# Antibody Fv mutants modelled against a bacterial AP2/ERF domain-containing protein

Target sequence: MKQIKLTHGQVALVDDADYNWLNQWKWCAYRDRSGNFYVVRSSSRKEGKRHPIYMARQILGLAFGDKRQGDHKDHNTLDNRRDNIRICTQQQNAMNQKSPVTKTSRFKGVSWKKQAKKWITQICIADKRTHLGYFIDEERAAMAYDMVARKVFGKFAYLNFLGGE

Starting Fv: VH: QVQLQQSGAELVRAGSSVKMSCKASGYTFTDHKMNWVKQRPGQGLEWIGYINPGSGGTSYNEKFKGKTTLTVDRSSSTAYMQLRSLTSEDAAVYFCARAKRFKRPISFSVLASWGQGTTLTVSS VL: DIQMTQTTSSLSASLGDRVTISCRASQDIMYFLNWYQQKPDGTVKLLIYYADILHSGVPSRFSGSGSGTDYSLTISNLEHEDIATYFCQQVFSTPETFGGGTKLEIK

Predicted starting complex, target first:
């Protein structure tokens, strides 16, 4: 593992084998509106109009305009070692996202239903929100998400409890 | 290798108390809840409760709250269960069982590793 | 309390058979169900947790399925070592109750 310095004092993690290749460019840490960081550079003017080049996409060989995405398995978008990145569709990348910080629960798929005085578990499949149940216990609500997400999304699922050890 | 070594068989008079042990090895004792399960002859299994060896926190099946006390000795990696006011209904095999550890702590248990059981016989 | 019912208390099958052991909960338990194996010598092992997740080290001939109130353990290609009593357990609500068990024998 080696580190490439970014333009705002942050570092990107890369495999040793990729370091000399990737270190030919200056890379920036870009924060999107959702607060997610990405490692990016600008294309050269020799490649036509300037556009952003994401480090994960470059490692994965995804050319500009390819609708597939680079996905970070552990959600550390500064870790661009090949074991942490994969090619996925936009739908698969959304499956791997963590819960937004503005939710009533720290667990994906779980929120507090004030009228029911219970935790509710929901999962979004093909843009349809599916209700998975009501729970007195937040942790059981979170595991209910994991049970369904593991089956439906497979290896792209971000899981609250499963996938450790 | 995970091992849970339970104390030997007990023969105890009705009305008295007994304290049995479960010595853990092969893992970090404080990382896994320790559960206890009762099995009477020809009967199914009953969950008694658990103890978190890290915090000392317990959760009991209500049926057993007045009957049992769960404790740990962290220095010896040993869990204990005390049963009091013994009756013939307490005669059973008692298992300790280590909960599976997940990516995050959870309050309910998956009993991944079991001790060999301790047989309790109650005399009148 | 949630009642767990294993209506078949005893089951006899031949080596190489596929057998299915059933477990019914008195209410929806949302996949919060574990399966355990107790050998004749009394030793107990975890087989399946959360309805269908195979525990590490358990042979792939074991599998779990089901939803709602109805769950099953399936053993394919039955072997002599599979002689045991099989218990389901709900972990949906406290107390975490067990089924009565299904004793499997090989004829």
């Amino acid at each position: 593992m080696k580190q490439i310095k970014l333009t705002h004092g942050q570092v990107a993690l890369v495999d040793d084998a990729d370091y000399n290749w990737l270190n030919q460019w200056k890379w920036c840490a870009y924060r999107d509106r959702s607060g997610n960081f990405y490692v990016v550079r600008s294309s050269s003017r020799k490649e036509g109009k300037r556009h952003p080049i994401y480090m994960a996409r470059q490692i994965l060989g995804l050319a500009f305009g390819d609708k597939r995405q680079g996905d970070h398995k552990d959600h550390n978008t500064l870790d661009n070692r090949r074991d942490n990145i994969r090619i996925c569709t936009q739908q698969q990348n959304a499956m791997n996202q963590k819960s937004p910080v503005t939710k009533t629960s720290r667990f994906k798929g779980v929120s507090w239903k004030k009228q029911a005085k219970k935790w509710i578990t929901q999962i979004c499949i093909a843009d349809k929100r599916t209700h998975l149940g009501y729970f007195i216990d937040e942790e059981r609500a979170a595991m209910a998400y994991d049970m369904v997400a593991r089956k439906v999304f497979g290896k792209f699922a971000y899981l609250n409890f499963l996938g450790g050890e | 290798q995970v091992q849970l070594q339970q104390s030997g068989a007990e023969l105890v008079r009705a009305g008295s108390s007994v304290k049995m042990s479960c010595k853990a090895s092969g893992y970090t004792f404080t990382d896994h809840k320790m559960n206890w399960v009762k099995q009477r002859p020809g009967q199914g299994l009953e969950w008694i409760g658990y103890i978190n060896p890290g915090s000392g926190g317990t959760s009991y099946n209500e049926k057993f709250k007045g009957k049992t006390t769960l404790t740990v000795d962290r220095s010896s990696s040993t869990a204990y269960m005390q049963l009091r006011s013994l009756t013939s209904e307490d005669a059973a095999v008692y298992f300790c069982a280590r909960a599976k550890r997940f990516k995050r702590p959870i309050s309910f248990s998956v009993l991944a590793s079991w001790g060999q059981g301790t047989t309790l016989t109650v005399s009148s | 309390d949630i009642q767990m019912t294993q209506t078949t208390s005893s089951l006899s099958a031949s080596l190489g058979d596929r057998v299915t052991i059933s477990c019914r909960a008195s209410q929806d338990i949302m996949y919060f169900l574990n399966w355990y194996q107790q050998k004749p010598d009394g030793t107990v092992k975890l087989l399946i947790y959360y309805a269908d997740i195979l525990h590490s080290g358990v042979p792939s001939r074991f599998s779990g399925s089901g939803s709602g109130t109805d769950y099953s353990l399936t053993i394919s290609n039955l072997e002599h070592e599979d002689i045991a009593t099989y218990f389901c357990q709900q972990v949906f609500s406290t107390p975490e109750t067990f089924g009565g068990g299904t004793k499997l024998e090989i004829k």

The site on the target, a bacterial AP2/ERF domain-containing protein, centred on a helical stretch. This offered an acidic E139, a basic R140, a nonpolar patch around M143, A144 and M147, and the basic pair R150 and K151. Strand residues L132 and F135 lay nearby, as did loops carrying F107 and the segment from Y158 to L162. In the starting Fv, the VL loops covered much of the helix, while CDR-H3 reached the loops and the region around E139.

All structures and outcomes were computed, with a prediction model's rating of the interface deciding each result in place of an experiment. Each mutant was compared with the template, meaning the best design up to that point. Numbering is sequential along each chain and follows no antibody scheme. Binder residues are marked VH or VL, and unmarked residues belong to the target.

## The charged residues along the helix

VL S93T, in CDR-L3, was predicted to be harmless, ranking about level with the starting design. The serine had only grazed R140, and threonine did the same. Threonine keeps the hydroxyl and adds a methyl group, a small difference that apparently mattered little at the margin of the interface. The template kept its serine.

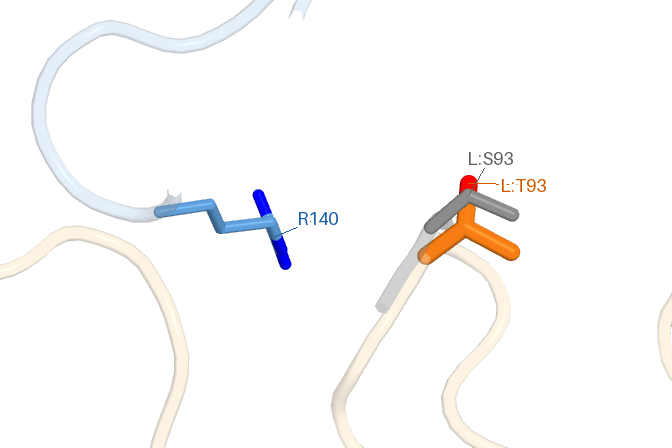
VL S93T beside target R140, with the old side chain in gray, the new one in orange and the target's residues in blue. Each close-up shows one of several predicted models, with close polar atoms joined by dashes; a bond that most other predictions lack is treated as absent in the text.

The CDR-L2 mutant VL D52W was a far poorer predicted binder. The aspartate had formed salt bridges with R150 and K151, whereas the tryptophan mutant could not be placed on the target with confidence. Its contacts were therefore unknown, but a neutral indole cannot supply the negative charge that had complemented this basic pair.

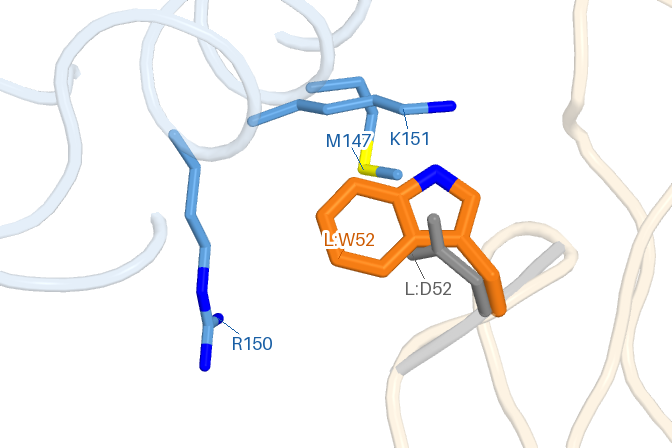
VL D52W with target M147, R150 and K151.

In CDR-H3, VH S107K scored about the same as the template and was not retained. The serine had hydrogen-bonded to D137 and E139, and its backbone also bonded to E139. Lysine kept the backbone bond and lay against E139, but formed no salt bridge despite its acidic neighbours. Elsewhere, VL F32 gained contact with M147. The serine's side-chain bonds thus seemed dispensable, or else were offset by the new packing.

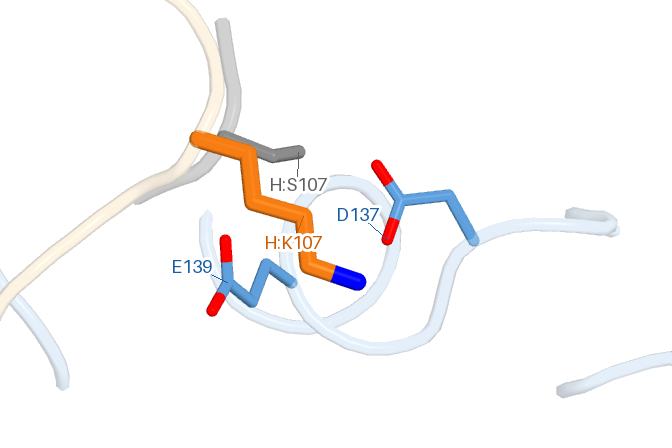
VH S107K with target D137 and E139.

VL D52G ranked below the template. The salt bridges to R150 and K151 went with the side chain, and the model again failed to settle on a reliable binding arrangement. Since glycine adds no bulk, crowding could not account for both this result and that of tryptophan. The missing carboxylate was the likelier common cause.

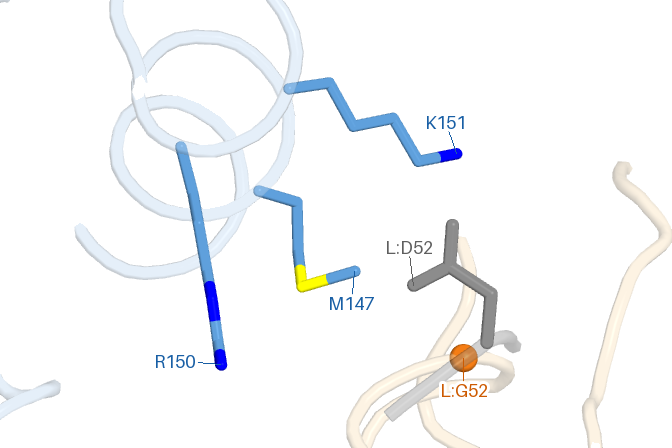
VL D52G with target M147, R150 and K151.

The adjacent mutation VL A51E gave a better predicted binder. Alanine had made no lasting contact with the target, while the longer, acidic glutamate reached K151 and formed a salt bridge. VH K103 also came to rest against N160, and VL F32 against M147. The gain plausibly came from putting more negative charge opposite the basic end of the helix. This mutant became the template, and in its model VL D52 paired with R150.

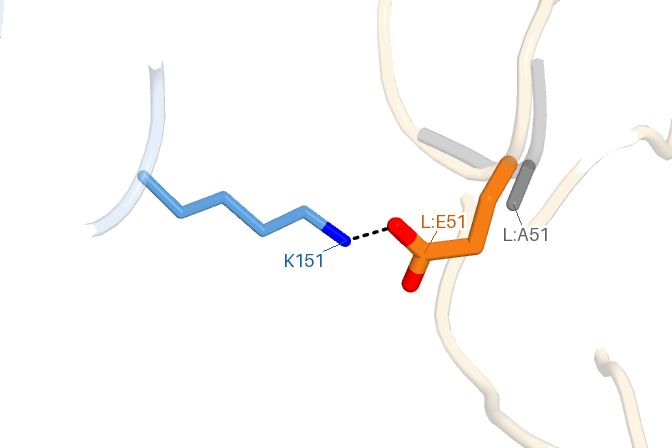
VL A51E with target K151.

On that new template, VL D52Q was predicted to be very harmful. The aspartate's salt bridge to R150 was removed, and no trustworthy pose emerged. Glutamine is polar and can form hydrogen bonds, but it is uncharged. Polarity alone appeared insufficient here, even with VL E51 next door.

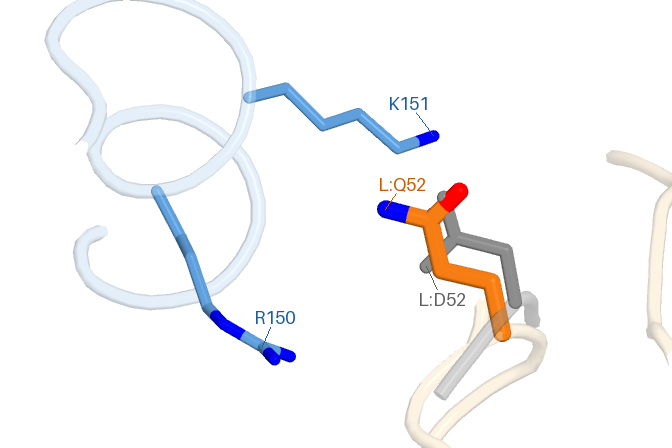
VL D52Q with target R150 and K151.

VL D52Y also scored below the template. In place of the salt bridge to R150, the tyrosine hydrogen-bonded to the backbone of M147 and K151 and leaned against K151. The Fv shifted on the target, and VH K103 lost touch with G164. The new contacts evidently did not repay these losses. Every replacement tried at VL position 52 was uncharged and ranked lower, which suggested that the charge mattered, so the aspartate stayed.

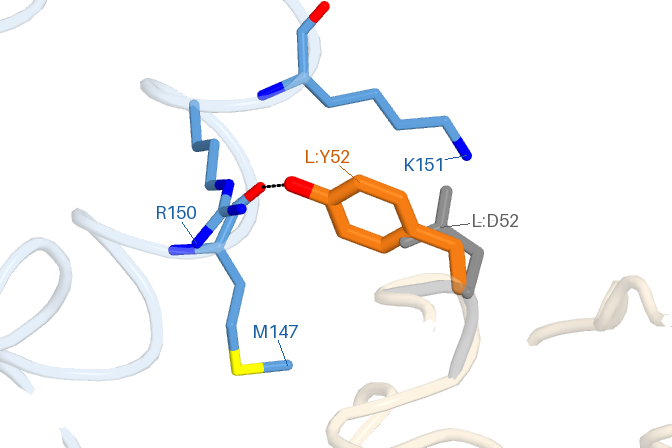
VL D52Y with target M147, R150 and K151, with the old binder overlaid on the new pose.

## The nonpolar face of the helix and the nearby strand

The CDR-H3 mutation VH F108D was predicted to be harmful. The phenyl ring had rested across E139, R140 and M143, whereas aspartate held no consistent contact with the target. VH K103 also lost its contact with G164. Although R140 offered a potential partner for an acid, no salt bridge formed. Aspartate was probably too short and polar to cover this surface, and its charge may have been unwelcome near E139.

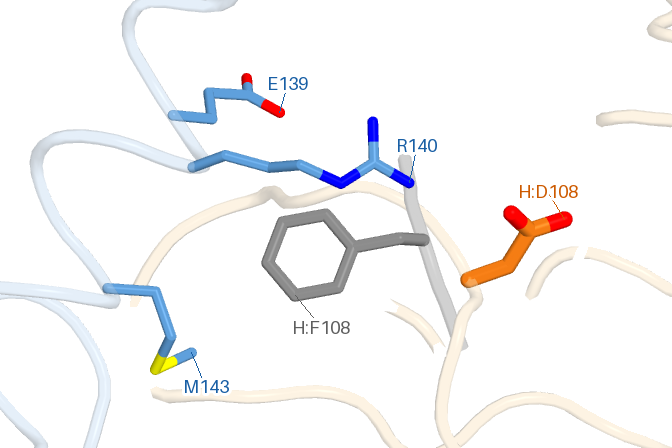
VH F108D with target E139, R140 and M143.

VL M30F, in CDR-L1, ranked higher than the template. Methionine had touched only L132. Phenylalanine kept that contact and extended it to F135, A144 and V148, spanning the nonpolar surface between strand and helix. The broad, rigid ring probably filled this space better than the slender methionine, enough to outweigh the loss of the contact between VH K103 and G164. The mutation was carried forward alongside VL A51E.

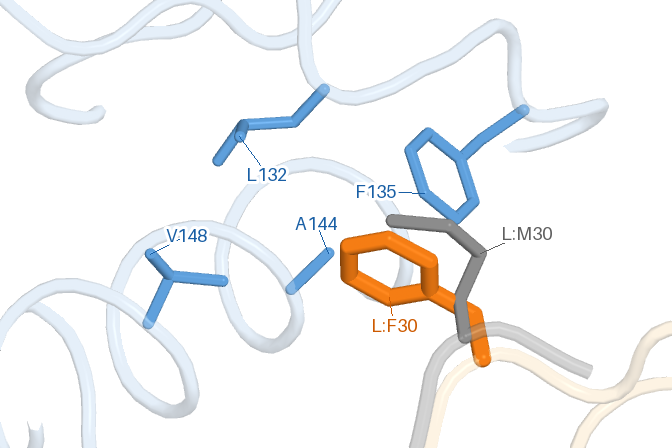
VL M30F with target L132, F135, A144 and V148.

## Around R140 and the C-terminal loop

VL E96Y, in CDR-L3, made a poorer predicted binder than the updated template. Glutamate had formed a salt bridge with R140, and tyrosine reached the same arginine with only a hydrogen bond. As at VL position 52, a neutral hydroxyl appeared to be an inadequate substitute for a carboxylate facing a basic residue.

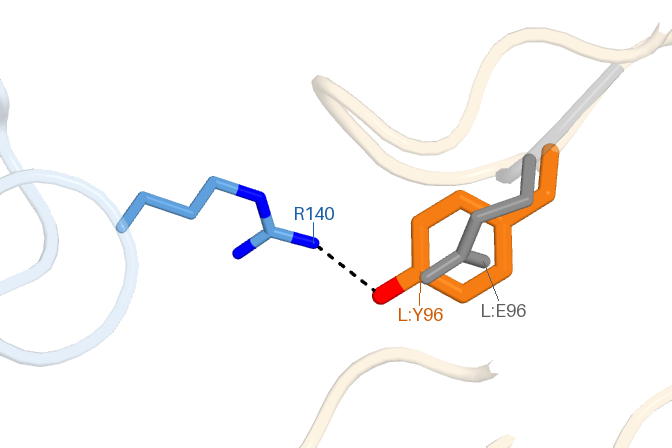
VL E96Y with target R140.

The mutant VH F102I ranked far lower. This CDR-H3 phenylalanine had nestled against F161 and L162, but isoleucine merely brushed those residues and M143. The effects spread along the loop: VH K103 lost its hydrogen bonds to the backbone of L159 and F161, and VH S107 lost its backbone bond to E139. The aromatic ring may have seated CDR-H3 so that these bonds could form, a role that the smaller, branched isoleucine did not fill despite being hydrophobic.

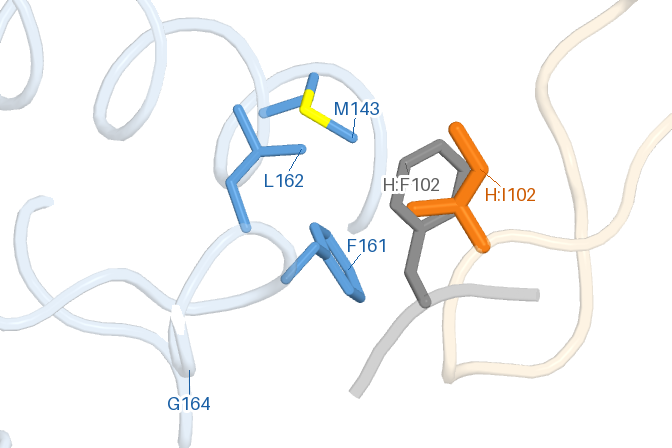
VH F102I with target M143, F161, L162 and G164.

VL S93H scored far below the template. Histidine, like serine and threonine before it, made only glancing contact with R140, so the contacts did not explain the drop. The larger ring might have disturbed CDR-L3, whose VL F92 and VL E96 engaged that arginine, but this remained conjecture.

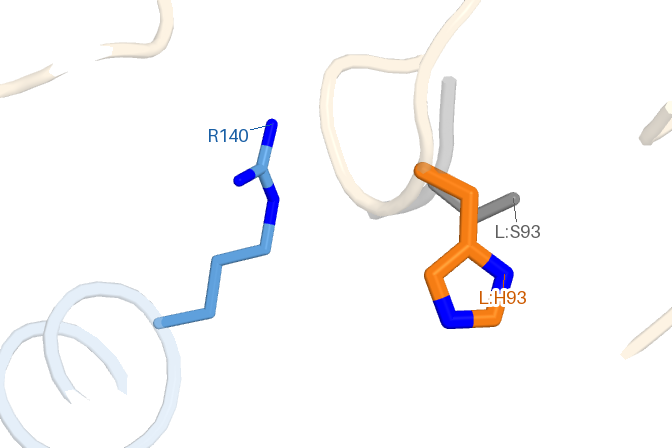
VL S93H with target R140.

A large loss in predicted binding followed from VH K103M. The lysine had hydrogen-bonded to the backbone of L159, lain along N160 and F161, and joined F161 through a backbone-to-backbone hydrogen bond. Methionine was left with packing against F161 and G163, and neighbouring VH F102 came away from F161. Methionine resembles the aliphatic stem of lysine but lacks its amino group, which probably helped fasten CDR-H3 to the target loop.

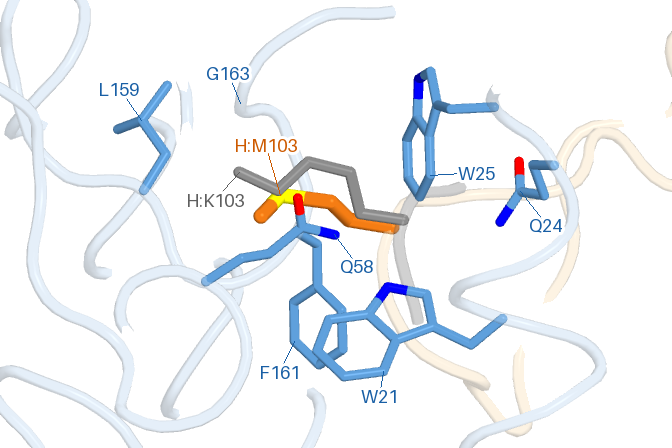
VH K103M with target W21, Q24, W25, Q58, L159, F161 and G163, with the old binder overlaid on the new pose.

The framework mutation VL Y49I was predicted to be very harmful. Tyrosine had only skimmed L162, and isoleucine made no persistent contact with the target. So light a contact hardly accounted for the size of the loss. An indirect role in supporting the adjacent CDR-L2 or CDR-H3 was possible, though not demonstrated.

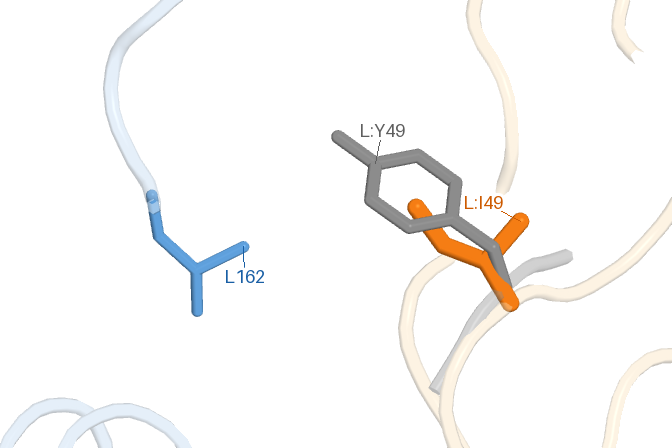
VL Y49I with target L162.

## The assembled interface

The best design overall combined VL A51E and VL M30F with an unchanged VH. It ranked far above the starting Fv, and its interface was predicted with moderate confidence.

Final Fv: VH: QVQLQQSGAELVRAGSSVKMSCKASGYTFTDHKMNWVKQRPGQGLEWIGYINPGSGGTSYNEKFKGKTTLTVDRSSSTAYMQLRSLTSEDAAVYFCARAKRFKRPISFSVLASWGQGTTLTVSS VL: DIQMTQTTSSLSASLGDRVTISCRASQDIFYFLNWYQQKPDGTVKLLIYYEDILHSGVPSRFSGSGSGTDYSLTISNLEHEDIATYFCQQVFSTPETFGGGTKLEIK

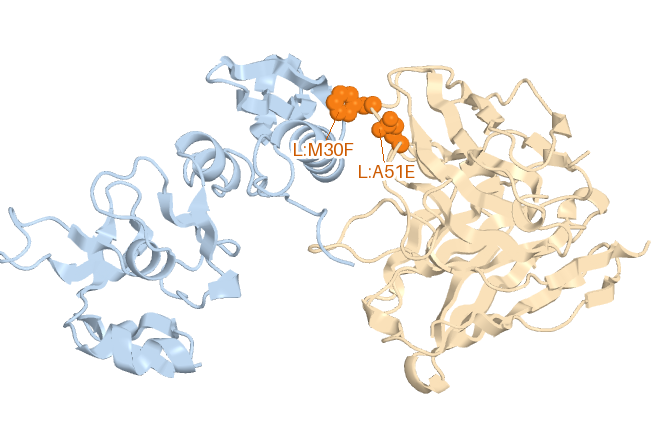
The whole final complex, with the target in pale blue, the binder in pale orange and the side chains that differ from the start as orange spheres.

The predictions favored acidic side chains opposite the basic residues of the helix: VL E51 at K151, VL D52 at R150 and K151, and VL E96 at R140. On the nonpolar surfaces they favored aromatic rings, with VL F30 between strand and helix, VH F108 over E139, R140 and M143, and VH F102 against F161 and L162. VL Y31, VL F32 and VL Y50 also covered the helix, although they were never varied. At the target's C-terminal loop, the models preferred VH K103, which could hydrogen-bond to the exposed backbone.

The changes to avoid, by these predictions, were neutral replacements for VL D52 or VL E96, smaller non-aromatic residues at VH F102 or VH F108, and methionine in place of VH K103. VH position 107 accepted lysine and VL position 93 accepted threonine, neither with any benefit. Sparse contact did not guarantee freedom to mutate, however, since both histidine at VL position 93 and isoleucine at VL position 49 were strongly disfavored.